The surface that this nanobody covers on its target, a YlbF family regulator from Eubacteriales, is built from helices. Leucine, isoleucine and alanine side chains offer nonpolar contact, while charged and amide side chains offer partners for salt bridges and hydrogen bonds.

Target sequence: MDDAILKLARELAKEIQKDDRYLALELAKQGNDNDKALAELIGKFNLVRMNINGEMGKKDKDQQRIDTLNQEMRDLYAKIMQNPNMVIFSGAKEAMDQLANQINAILMGAINGEDPDAIDVESAGCGGNCASCGGCGC

Starting nanobody: EVQLLESGGGEVQPGGSLRLSCAASGFTLRRAILHWYRQAPGKQREWVSTIILAGLKFYAESVKGRFTISRDNAKNTLYLQMSSLRAEDTAVYYCARYEPNPTDGDVWGQGTLVTVKP

Here is the predicted structure of the unmutated complex.
Amino acid sequence: MDDAILKLARELAKEIQKDDRYLALELAKQGNDNDKALAELIGKFNLVRMNINGEMGKKDKDQQRIDTLNQEMRDLYAKIMQNPNMVIFSGAKEAMDQLANQINAILMGAINGEDPDAIDVESAGCGGNCASCGGCGC
Amino acid sequence: EVQLLESGGGEVQPGGSLRLSCAASGFTLRRAILHWYRQAPGKQREWVSTIILAGLKFYAESVKGRFTISRDNAKNTLYLQMSSLRAEDTAVYYCARYEPNPTDGDVWGQGTLVTVKP
């Protein structure tokens, strides 16, 4: 016997995979995977992090070297986060996460006895990540 | 043949506004990933803005709040609305279609010159 609720959930999942947000995230992942400059920056960042860990493990730490490596790591991180493919990926992921949060709000509201047609999905799209509640979706 | 043709460049005073257009032929903009880049004299080409599927829009920090990317699918045209222009915005502006296979190279337009007079 097939569960009717699970059948509907699978149909929803198929519709999600047809949505432009899903397609955008897939193309953004491919853009990141094909970005050799981004891969090189990430590799350099990881190497600097390994060198910091190695120096921190010594008995006679070279603090000047640690400070230099930390500055290098901060500079590389900034370049990684400003890379156009990384910016695009982060935005596409946020759009998909907003949809997922809206769907979850409908499902959890229904489980809690709310009218599914009355559930406010616009506020739910922000993910509820609100330390001190200064933005959307506390 | 896939082509991109920029237009709308010109001379403008600081603080002024200008709208660039990029007419596409040989493909439909609706599902494409599209960029604006610029290259000032003697400098490397720099990313300005991107629009992707679902209408998501992205901007370089240097232009955020001043430039707006958009597209008109009926006219198959990409736009860059530039406002609060500064001298450092002087450059040749290019539109490009993202090509996910790195060996195929992006499709580029010929560029349009924007000059912000001091």
């Amino acid at each position: 016997m097939d569960d009717a609720i699970l059948k509907l959930a699978r149909e929803l999942a198929k519709e999600i995979q047809k949505d432009d947000r899903y397609l955008a995230l897939e193309l953004a992942k491919q853009g990141n995977d094909n970005d050799k400059a981004l891969a090189e920056l990430i590799g350099k960042f990881n190497l600097v992090r390994m060198n910091i860990n190695g120096e921190m493990g010594k008995k006679d730490k070279d603090q000047q070297r640690i400070d230099t490596l930390n500055q290098e790591m901060r500079d590389l991180y900034a370049k990684i986060m400003q890379n156009p493919n990384m910016v695009i990926f982060s935005g596409a992921k946020e759009a998909m996460d907003q949809l997922a949060n809206q769907i979850n709000a409908i499902l959890m509201g229904a489980i809690n006895g709310e009218d599914p047609d009355a559930i406010d999905v616009e506020s739910a799209g922000c993910g509820g990540n609100c330390a001190s509640c200064g933005g959307c979706g506390c | 043949e896939v082509q991109l043709l920029e237009s709308g460049g010109g001379e403008v005073q600081p603080g002024g506004s200008l709208r660039l257009s990029c007419a596409a032929s040989g493909f439909t903009l609706r599902r494409a990933i599209l960029h604006w880049y610029r290259q000032a004299p003697g400098k490397q080409r720099e990313w300005v803005s991107t629009i992707i599927l679902a209408g998501l829009k992205f901007y370089a920090e240097s232009v955020k709040g001043r430039f707006t990317i958009s597209r008109d699918n009926a006219k198959n045209t990409l736009y860059l609305q530039m406002s609060s222009l500064r001298a450092e915005d002087t450059a040749v502006y290019y539109c490009a279609r993202y090509e996910p296979n790195p060996t195929d190279g992006d499709v580029w337009g010929q560029g349009t010159l924007v000059t912000v007079k001091p």

All structures here are computed, and each effect on binding is a judgment drawn from a modelled interface, with nothing measured. Residues are numbered sequentially along each chain, without an antibody numbering scheme. Every edit is made to the binder, and each mutant is built from and compared with the reference, the best design so far. The first reference is the starting nanobody, which the prediction cannot place reliably on the target.

The edit p.Phe58Val replaces an aromatic residue in CDR2, the second of the binder's recognition loops. Like every starting residue, Phe58 has no contacts that can be assigned. The mutant is predicted to destabilize the complex and is dropped. Valine offers less nonpolar surface, but its placement is too uncertain to show whether that matters.

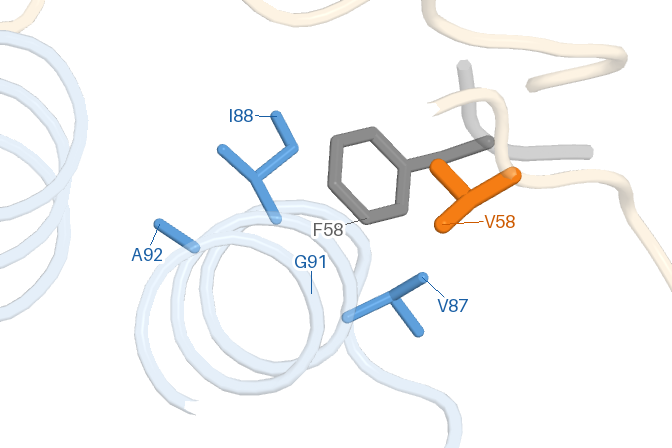
The edit p.Phe58Val with target Val87, Ile88, Gly91 and Ala92; in the close-ups, old side chains are gray, new ones orange and target residues blue. Dashes in these pictures mark polar contacts in a single prediction; the text counts only contacts that most of the models share.

The mutant p.Ile52Val + p.Leu53Val + p.Tyr98Trp shortens two aliphatic side chains in CDR2 and enlarges an aromatic one in CDR3. Together the edits are predicted to destabilize the complex. No dependable pose emerges, and their effects cannot be separated.

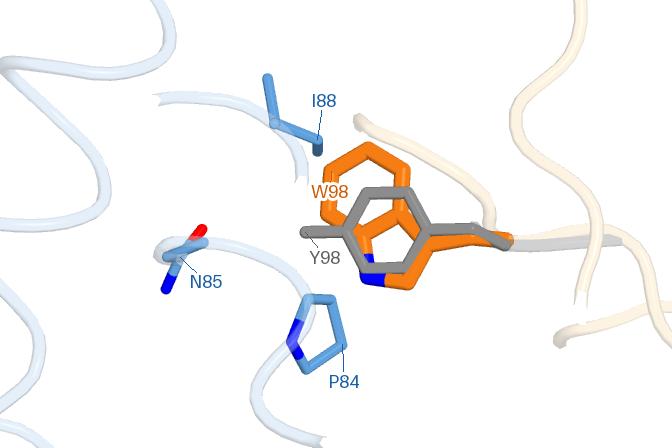
The edit p.Tyr98Trp with target Pro84, Asn85 and Ile88, the old binder laid onto the new pose.

In p.Leu53Val + p.Phe58Leu + p.Pro102Ile, two CDR2 residues shrink while CDR3 gives up a proline. The prediction is a destabilized complex, so the reference stands. Removing proline may loosen the loop, although there are no trustworthy contacts to support an explanation.

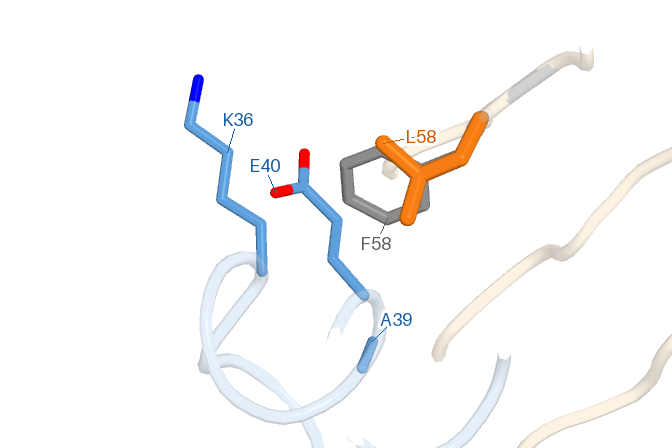
The edit p.Phe58Leu with target Lys36, Ala39 and Glu40, the old binder laid onto the new pose.

Aromatic rings enter CDR1 and CDR2 with p.Arg31His + p.Ile33Tyr + p.Leu56Tyr, replacing one charged and two aliphatic side chains. This combination is predicted to destabilize the complex. The added rings do not settle the binder at any definite site.

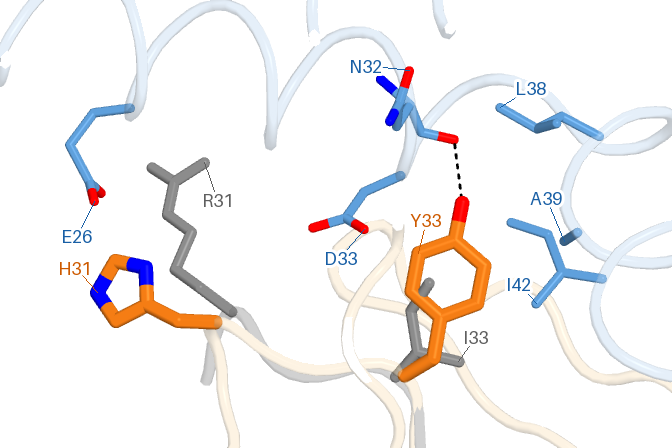
The edits p.Ile33Tyr and p.Arg31His with target Glu26, Asn32, Asp33, Leu38, Ala39 and Ile42, the old binder laid onto the new pose.

Taken alone, p.Leu56Tyr exchanges a branched CDR2 side chain for a phenol. It is predicted to destabilize the complex, and leucine stays. The position may prefer a smaller, wholly nonpolar group, though the mutant's orientation is doubtful.

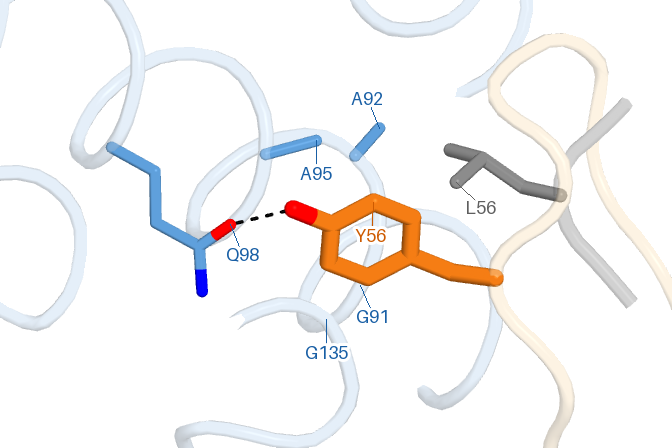
The edit p.Leu56Tyr with target Gly91, Ala92, Ala95, Gln98 and Gly135.

The edit p.Ala54Gly removes a methyl group from CDR2. The complex is predicted to be destabilized, and the pose remains unresolved. Glycine allows more backbone conformations, which could raise the cost of ordering the loop against the target.

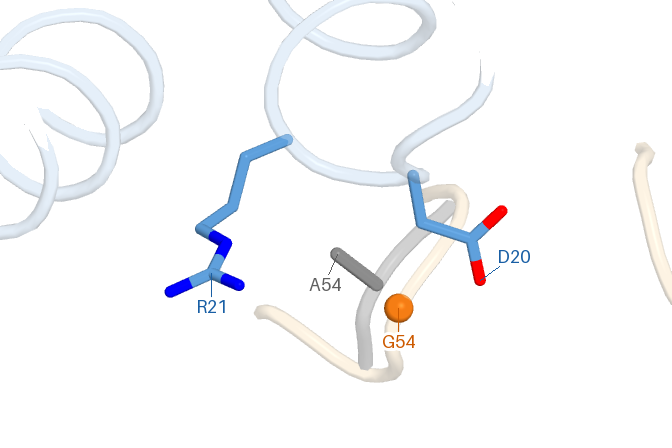
The edit p.Ala54Gly with target Asp20 and Arg21.

With p.Phe58Tyr, the CDR2 ring is preserved and acquires a hydroxyl. This addition is predicted to destabilize the complex. A hydroxyl is costly to bury without a partner, but the model does not establish that this one is buried.

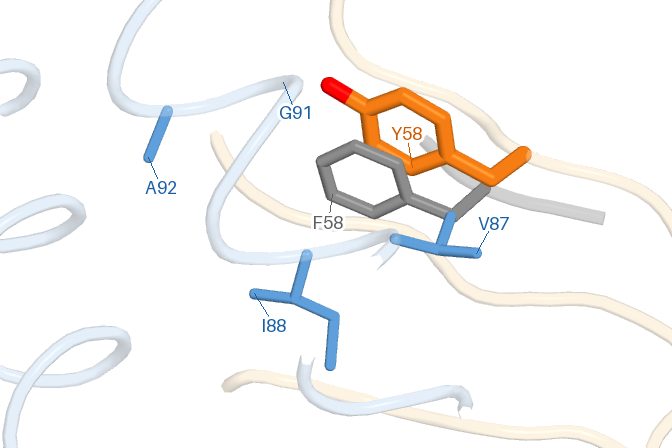
The edit p.Phe58Tyr with target Val87, Ile88, Gly91 and Ala92.

On its own, p.Ile52Val keeps a branched side chain in CDR2 and shortens it by one carbon. Destabilization of the complex is predicted. A loss of nonpolar reach is plausible, but no reliable contacts confirm it.

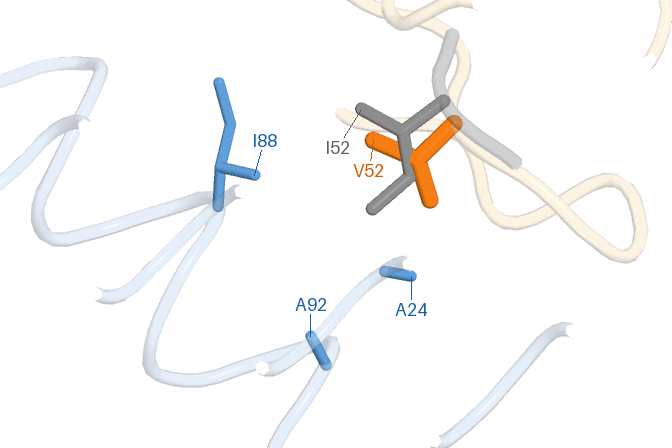
The edit p.Ile52Val with target Ala24, Ile88 and Ala92.

The edit p.Phe58Trp expands the phenyl ring to an indole. It is predicted to destabilize the complex and leaves the placement uncertain. Smaller, more polar and larger replacements have each fared worse at binder position 58, which suggests that phenylalanine has a suitable size and character.

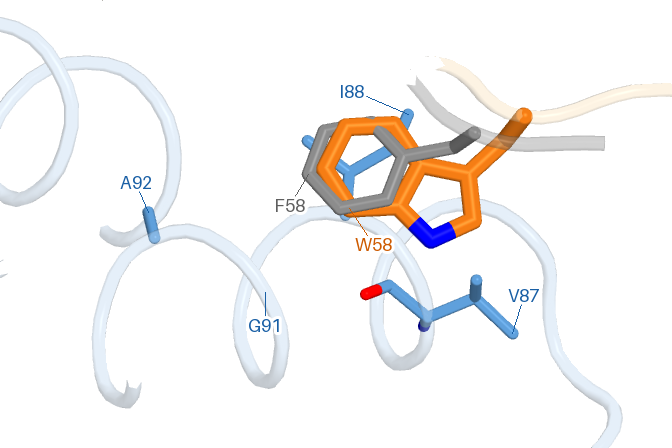
The edit p.Phe58Trp with target Val87, Ile88, Gly91 and Ala92.

Near the base of CDR3, p.Tyr98Pro replaces a tyrosine of unknown contacts with a residue that restricts the backbone. In the starting nanobody, this is predicted to destabilize the complex, and the edit is set aside. Neither structure is certain enough to reveal why.

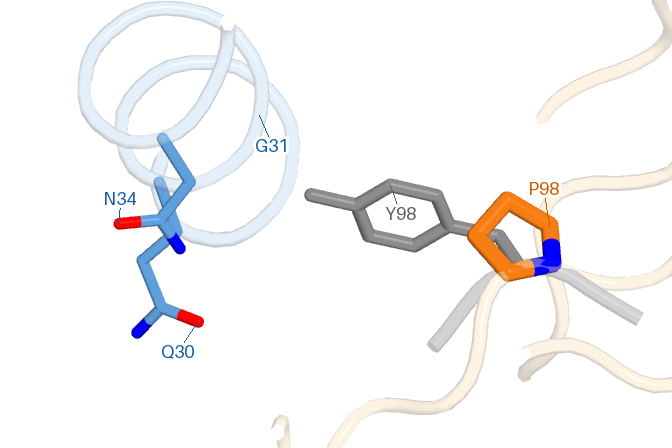
The edit p.Tyr98Pro with target Gln30, Gly31 and Asn34.

The mutant p.Arg31Gly + p.Ile52Val + p.Phe58Asn removes a CDR1 charge, trims a CDR2 isoleucine and turns an aromatic ring into an amide. It is predicted to destabilize the complex and has no credible pose. The valine edit was unfavorable alone, but its share here is unknown.

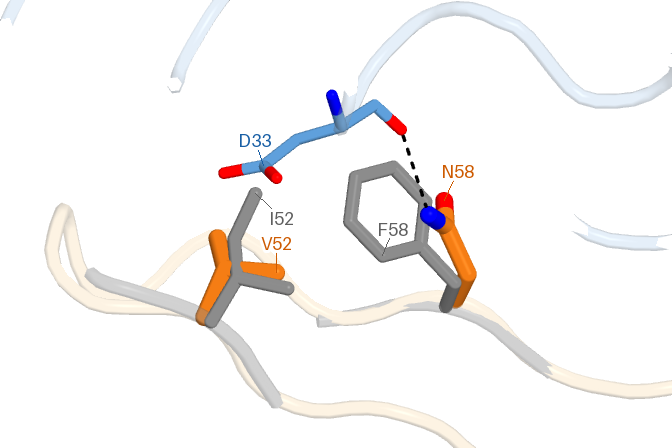
The edits p.Phe58Asn and p.Ile52Val with target Asp33, the old binder laid onto the new pose.

The single edit p.Arg31His puts a shorter, mostly neutral ring in place of a long cationic side chain in CDR1. The result is a predicted destabilization of the complex. Either length or charge could matter, and the uncertain geometry cannot distinguish them.

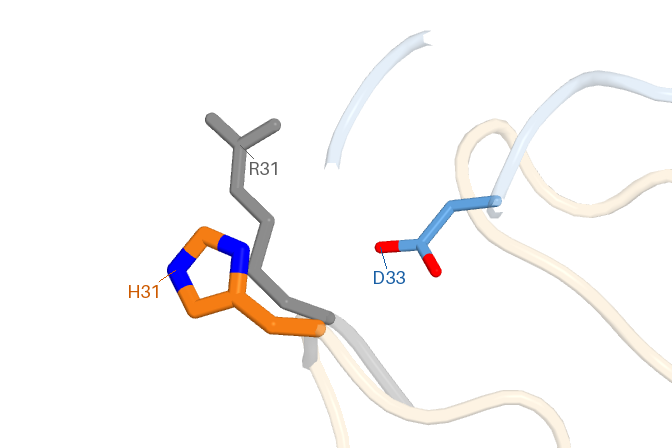
The edit p.Arg31His with target Asp33, the old binder laid onto the new pose.

At the start of CDR2, p.Thr50Met swaps a compact, hydroxyl-bearing residue for a long, flexible one. Methionine is predicted to destabilize the complex, leaving the starting nanobody as the reference. Space may be limited here, although the mutant's contacts are undefined.

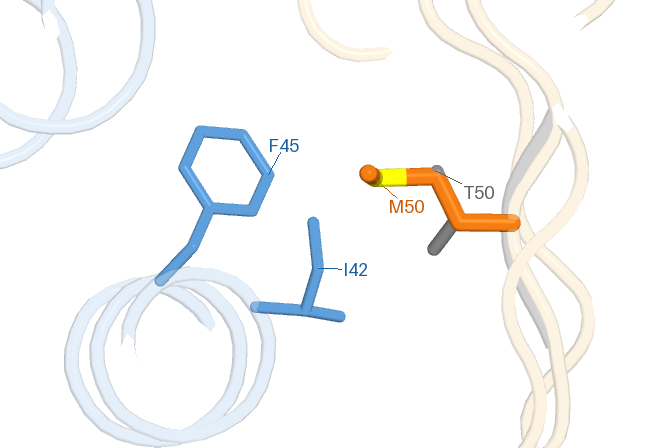
The edit p.Thr50Met with target Ile42 and Phe45, the old binder laid onto the new pose.

The edit p.Leu53Pro replaces a CDR2 leucine, also without assigned contacts, with a small ring closed onto the backbone. It is predicted to stabilize the complex greatly, and the mutant becomes the reference. The binder now takes a definite position, with Pro53 resting against target Asp20, Leu23, Ala24 and Leu27, which lie along one face of a helix.

Proline probably helps by holding CDR2 in a suitable shape while presenting a compact nonpolar surface. The small target Ala24 may leave room for the ring among its larger neighbors. Valine at this position appeared only alongside other edits, so the roles of size and rigidity remain unseparated.

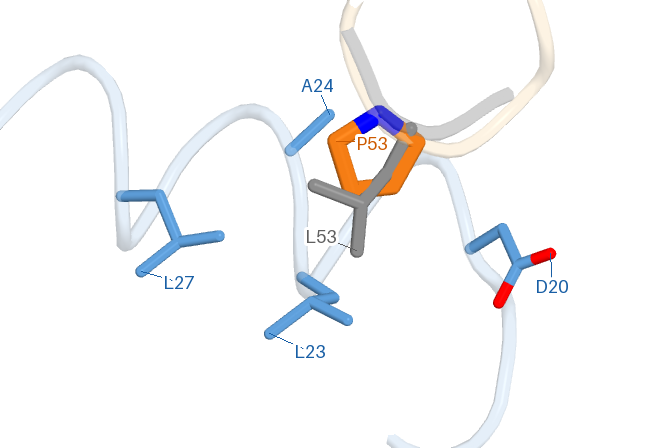
The edit p.Leu53Pro with target Asp20, Leu23, Ala24 and Leu27.

With Pro53 in place, p.Ile33Val + p.Pro100Asn + p.Asn101Gly alters CDR1 and CDR3. In the reference, binder Ile33 and Pro100 both lie against target Leu27, and the Pro100 backbone forms a hydrogen bond with target Asn34. Binder Asn101 has no persistent partner. The combination is predicted to stabilize the complex, and all three edits are carried forward.

Binder Val33 keeps the contact with target Leu27. Binder Asn100 only grazes target Asn34, as Gly101 does target Gly31 and Asn85. Elsewhere, binder Leu56 comes to rest on target Ala92, while binder Tyr98 loses both its packing against target Gly31 and its hydrogen bond to that residue's backbone. A more pliable CDR3 might let CDR2 seat better, but this mixture of gains and losses does not clearly explain the outcome, and no single edit can be credited.

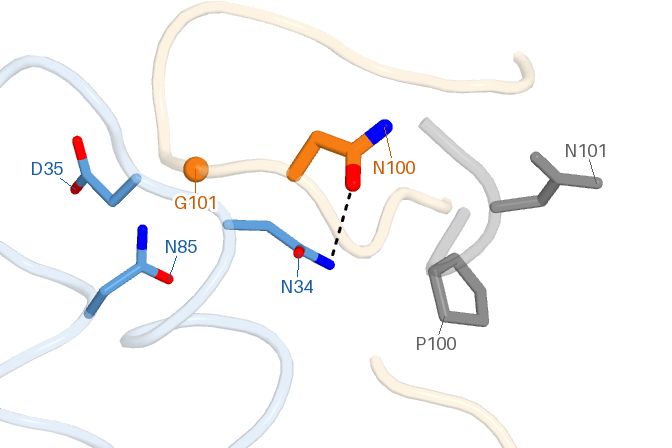
The edits p.Pro100Asn and p.Asn101Gly with target Asn34, Asp35 and Asn85, the old binder laid onto the new pose.

The edit p.Tyr98Pro is now made in this reference, where Tyr98 has no lasting contact with the target. Here it is predicted to stabilize the complex, and the mutant takes over as the reference. Pro98 makes no regular contact either, but the pose shifts. The neighboring binder Glu99 gains a hydrogen bond through its backbone to target Gln30 and also bonds to target Asn34.

The benefit therefore seems indirect, with proline shaping CDR3 so that its neighbor meets these amides. Since the same edit was unfavorable in the starting nanobody, its value presumably depends on Pro53, on the later CDR1 and CDR3 edits, or on both.

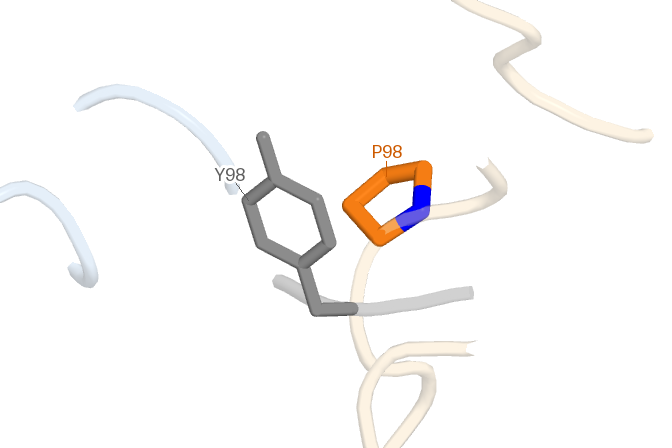
The edit p.Tyr98Pro, with no target residue close enough to be drawn.

The edit p.Thr50Trp places an indole where the binder's threonine lies against target Ile88. It is predicted to destabilize the complex severely and is discarded. The binder no longer has a well-defined position. Threonine already reaches the target, so the much larger ring probably crowds the interface, a reading consistent with the earlier result for methionine.

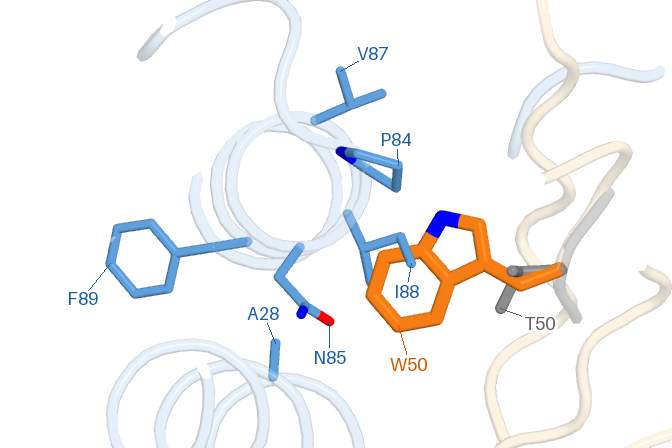
The edit p.Thr50Trp with target Ala28, Pro84, Asn85, Val87, Ile88 and Phe89, the mutant laid onto the reference pose.

The mutant p.Pro53Tyr + p.Glu99Ser + p.Gly101His changes CDR2 and CDR3 together. In the reference, binder Pro53 sits against target Leu23, Ala24 and Leu27, binder Glu99 hydrogen-bonds to target Gln30 and Asn34, and binder Gly101 just brushes that same Gln30. A large destabilization of the complex is predicted, and the reference is retained.

The mutant cannot be placed with confidence. Tyrosine may be too bulky for the site that proline occupies and would release its backbone constraint. Serine has less reach than glutamate, and histidine adds bulk where there was no side chain. Any of these could contribute.

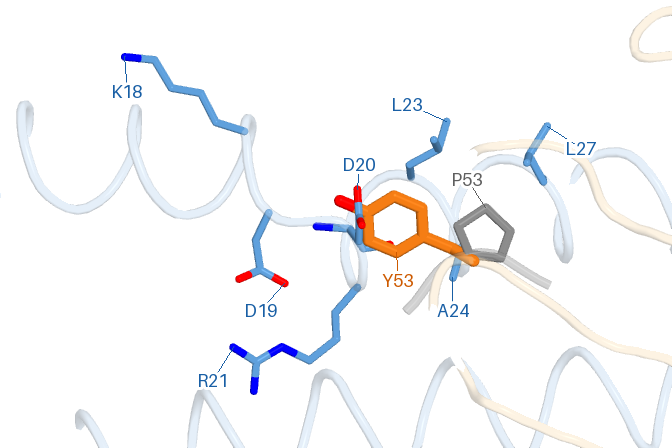
The edit p.Pro53Tyr with target Asp20, Arg21, Leu23, Ala24 and Leu27 among the residues drawn, the mutant laid onto the reference pose.

The best design overall is p.Ile33Val + p.Leu53Pro + p.Tyr98Pro + p.Pro100Asn + p.Asn101Gly. It is predicted to form a far more stable complex than the starting nanobody, although confidence in its modelled interface is only moderate.

Final nanobody: EVQLLESGGGEVQPGGSLRLSCAASGFTLRRAVLHWYRQAPGKQREWVSTIIPAGLKFYAESVKGRFTISRDNAKNTLYLQMSSLRAEDTAVYYCARPENGPTDGDVWGQGTLVTVKP

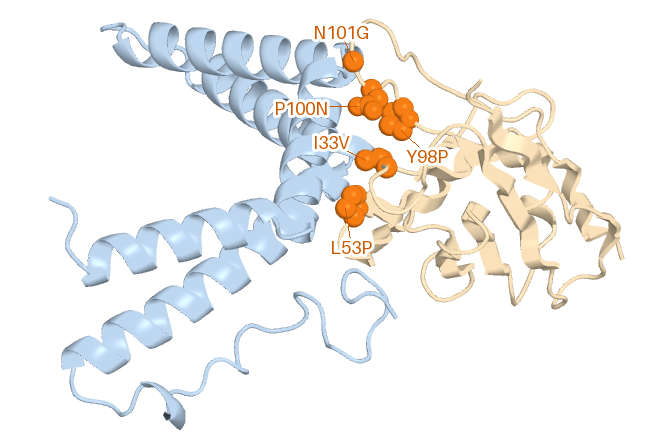
The whole final complex, with the target pale blue, the binder pale orange and the side chains that differ from the start as orange spheres.

Against this target, the predictions favor a binder with a compact nonpolar center carried mainly by CDR2. Proline at binder position 53, against target Leu23, Ala24 and Leu27, has the strongest support from a single edit. Around it, binder Val33 meets target Leu27, binder Ala54 meets target Asp20 and Arg21, and binder Ile52 spans target Ala24 and Ile88. The packing continues along the other helical stretch, with binder Thr50 on target Ile88, Phe58 on target Ile88 and Gly91, Leu56 on target Ala92 and Ala95, and the framework residue Trp47 on target Pro84.

Polar residues complete the modelled interface. Binder Arg30 forms a salt bridge with target Asp20, though no edit tests it, and binder Arg31 lies against target Leu23. Binder Glu99 hydrogen-bonds to target Gln30 and Asn34, apparently helped by proline at position 98 once the other retained edits are present.

The predictions argue against bulky residues at binder position 50 and, less directly, at 53. They also disfavor shortening binder Ile52 or Ala54, replacing Phe58, and putting histidine at 31 or tyrosine at 56, though those comparisons come from a nanobody with no settled pose. What they favor overall is close nonpolar packing by modestly sized side chains, on loops whose backbones are shaped to meet the helices.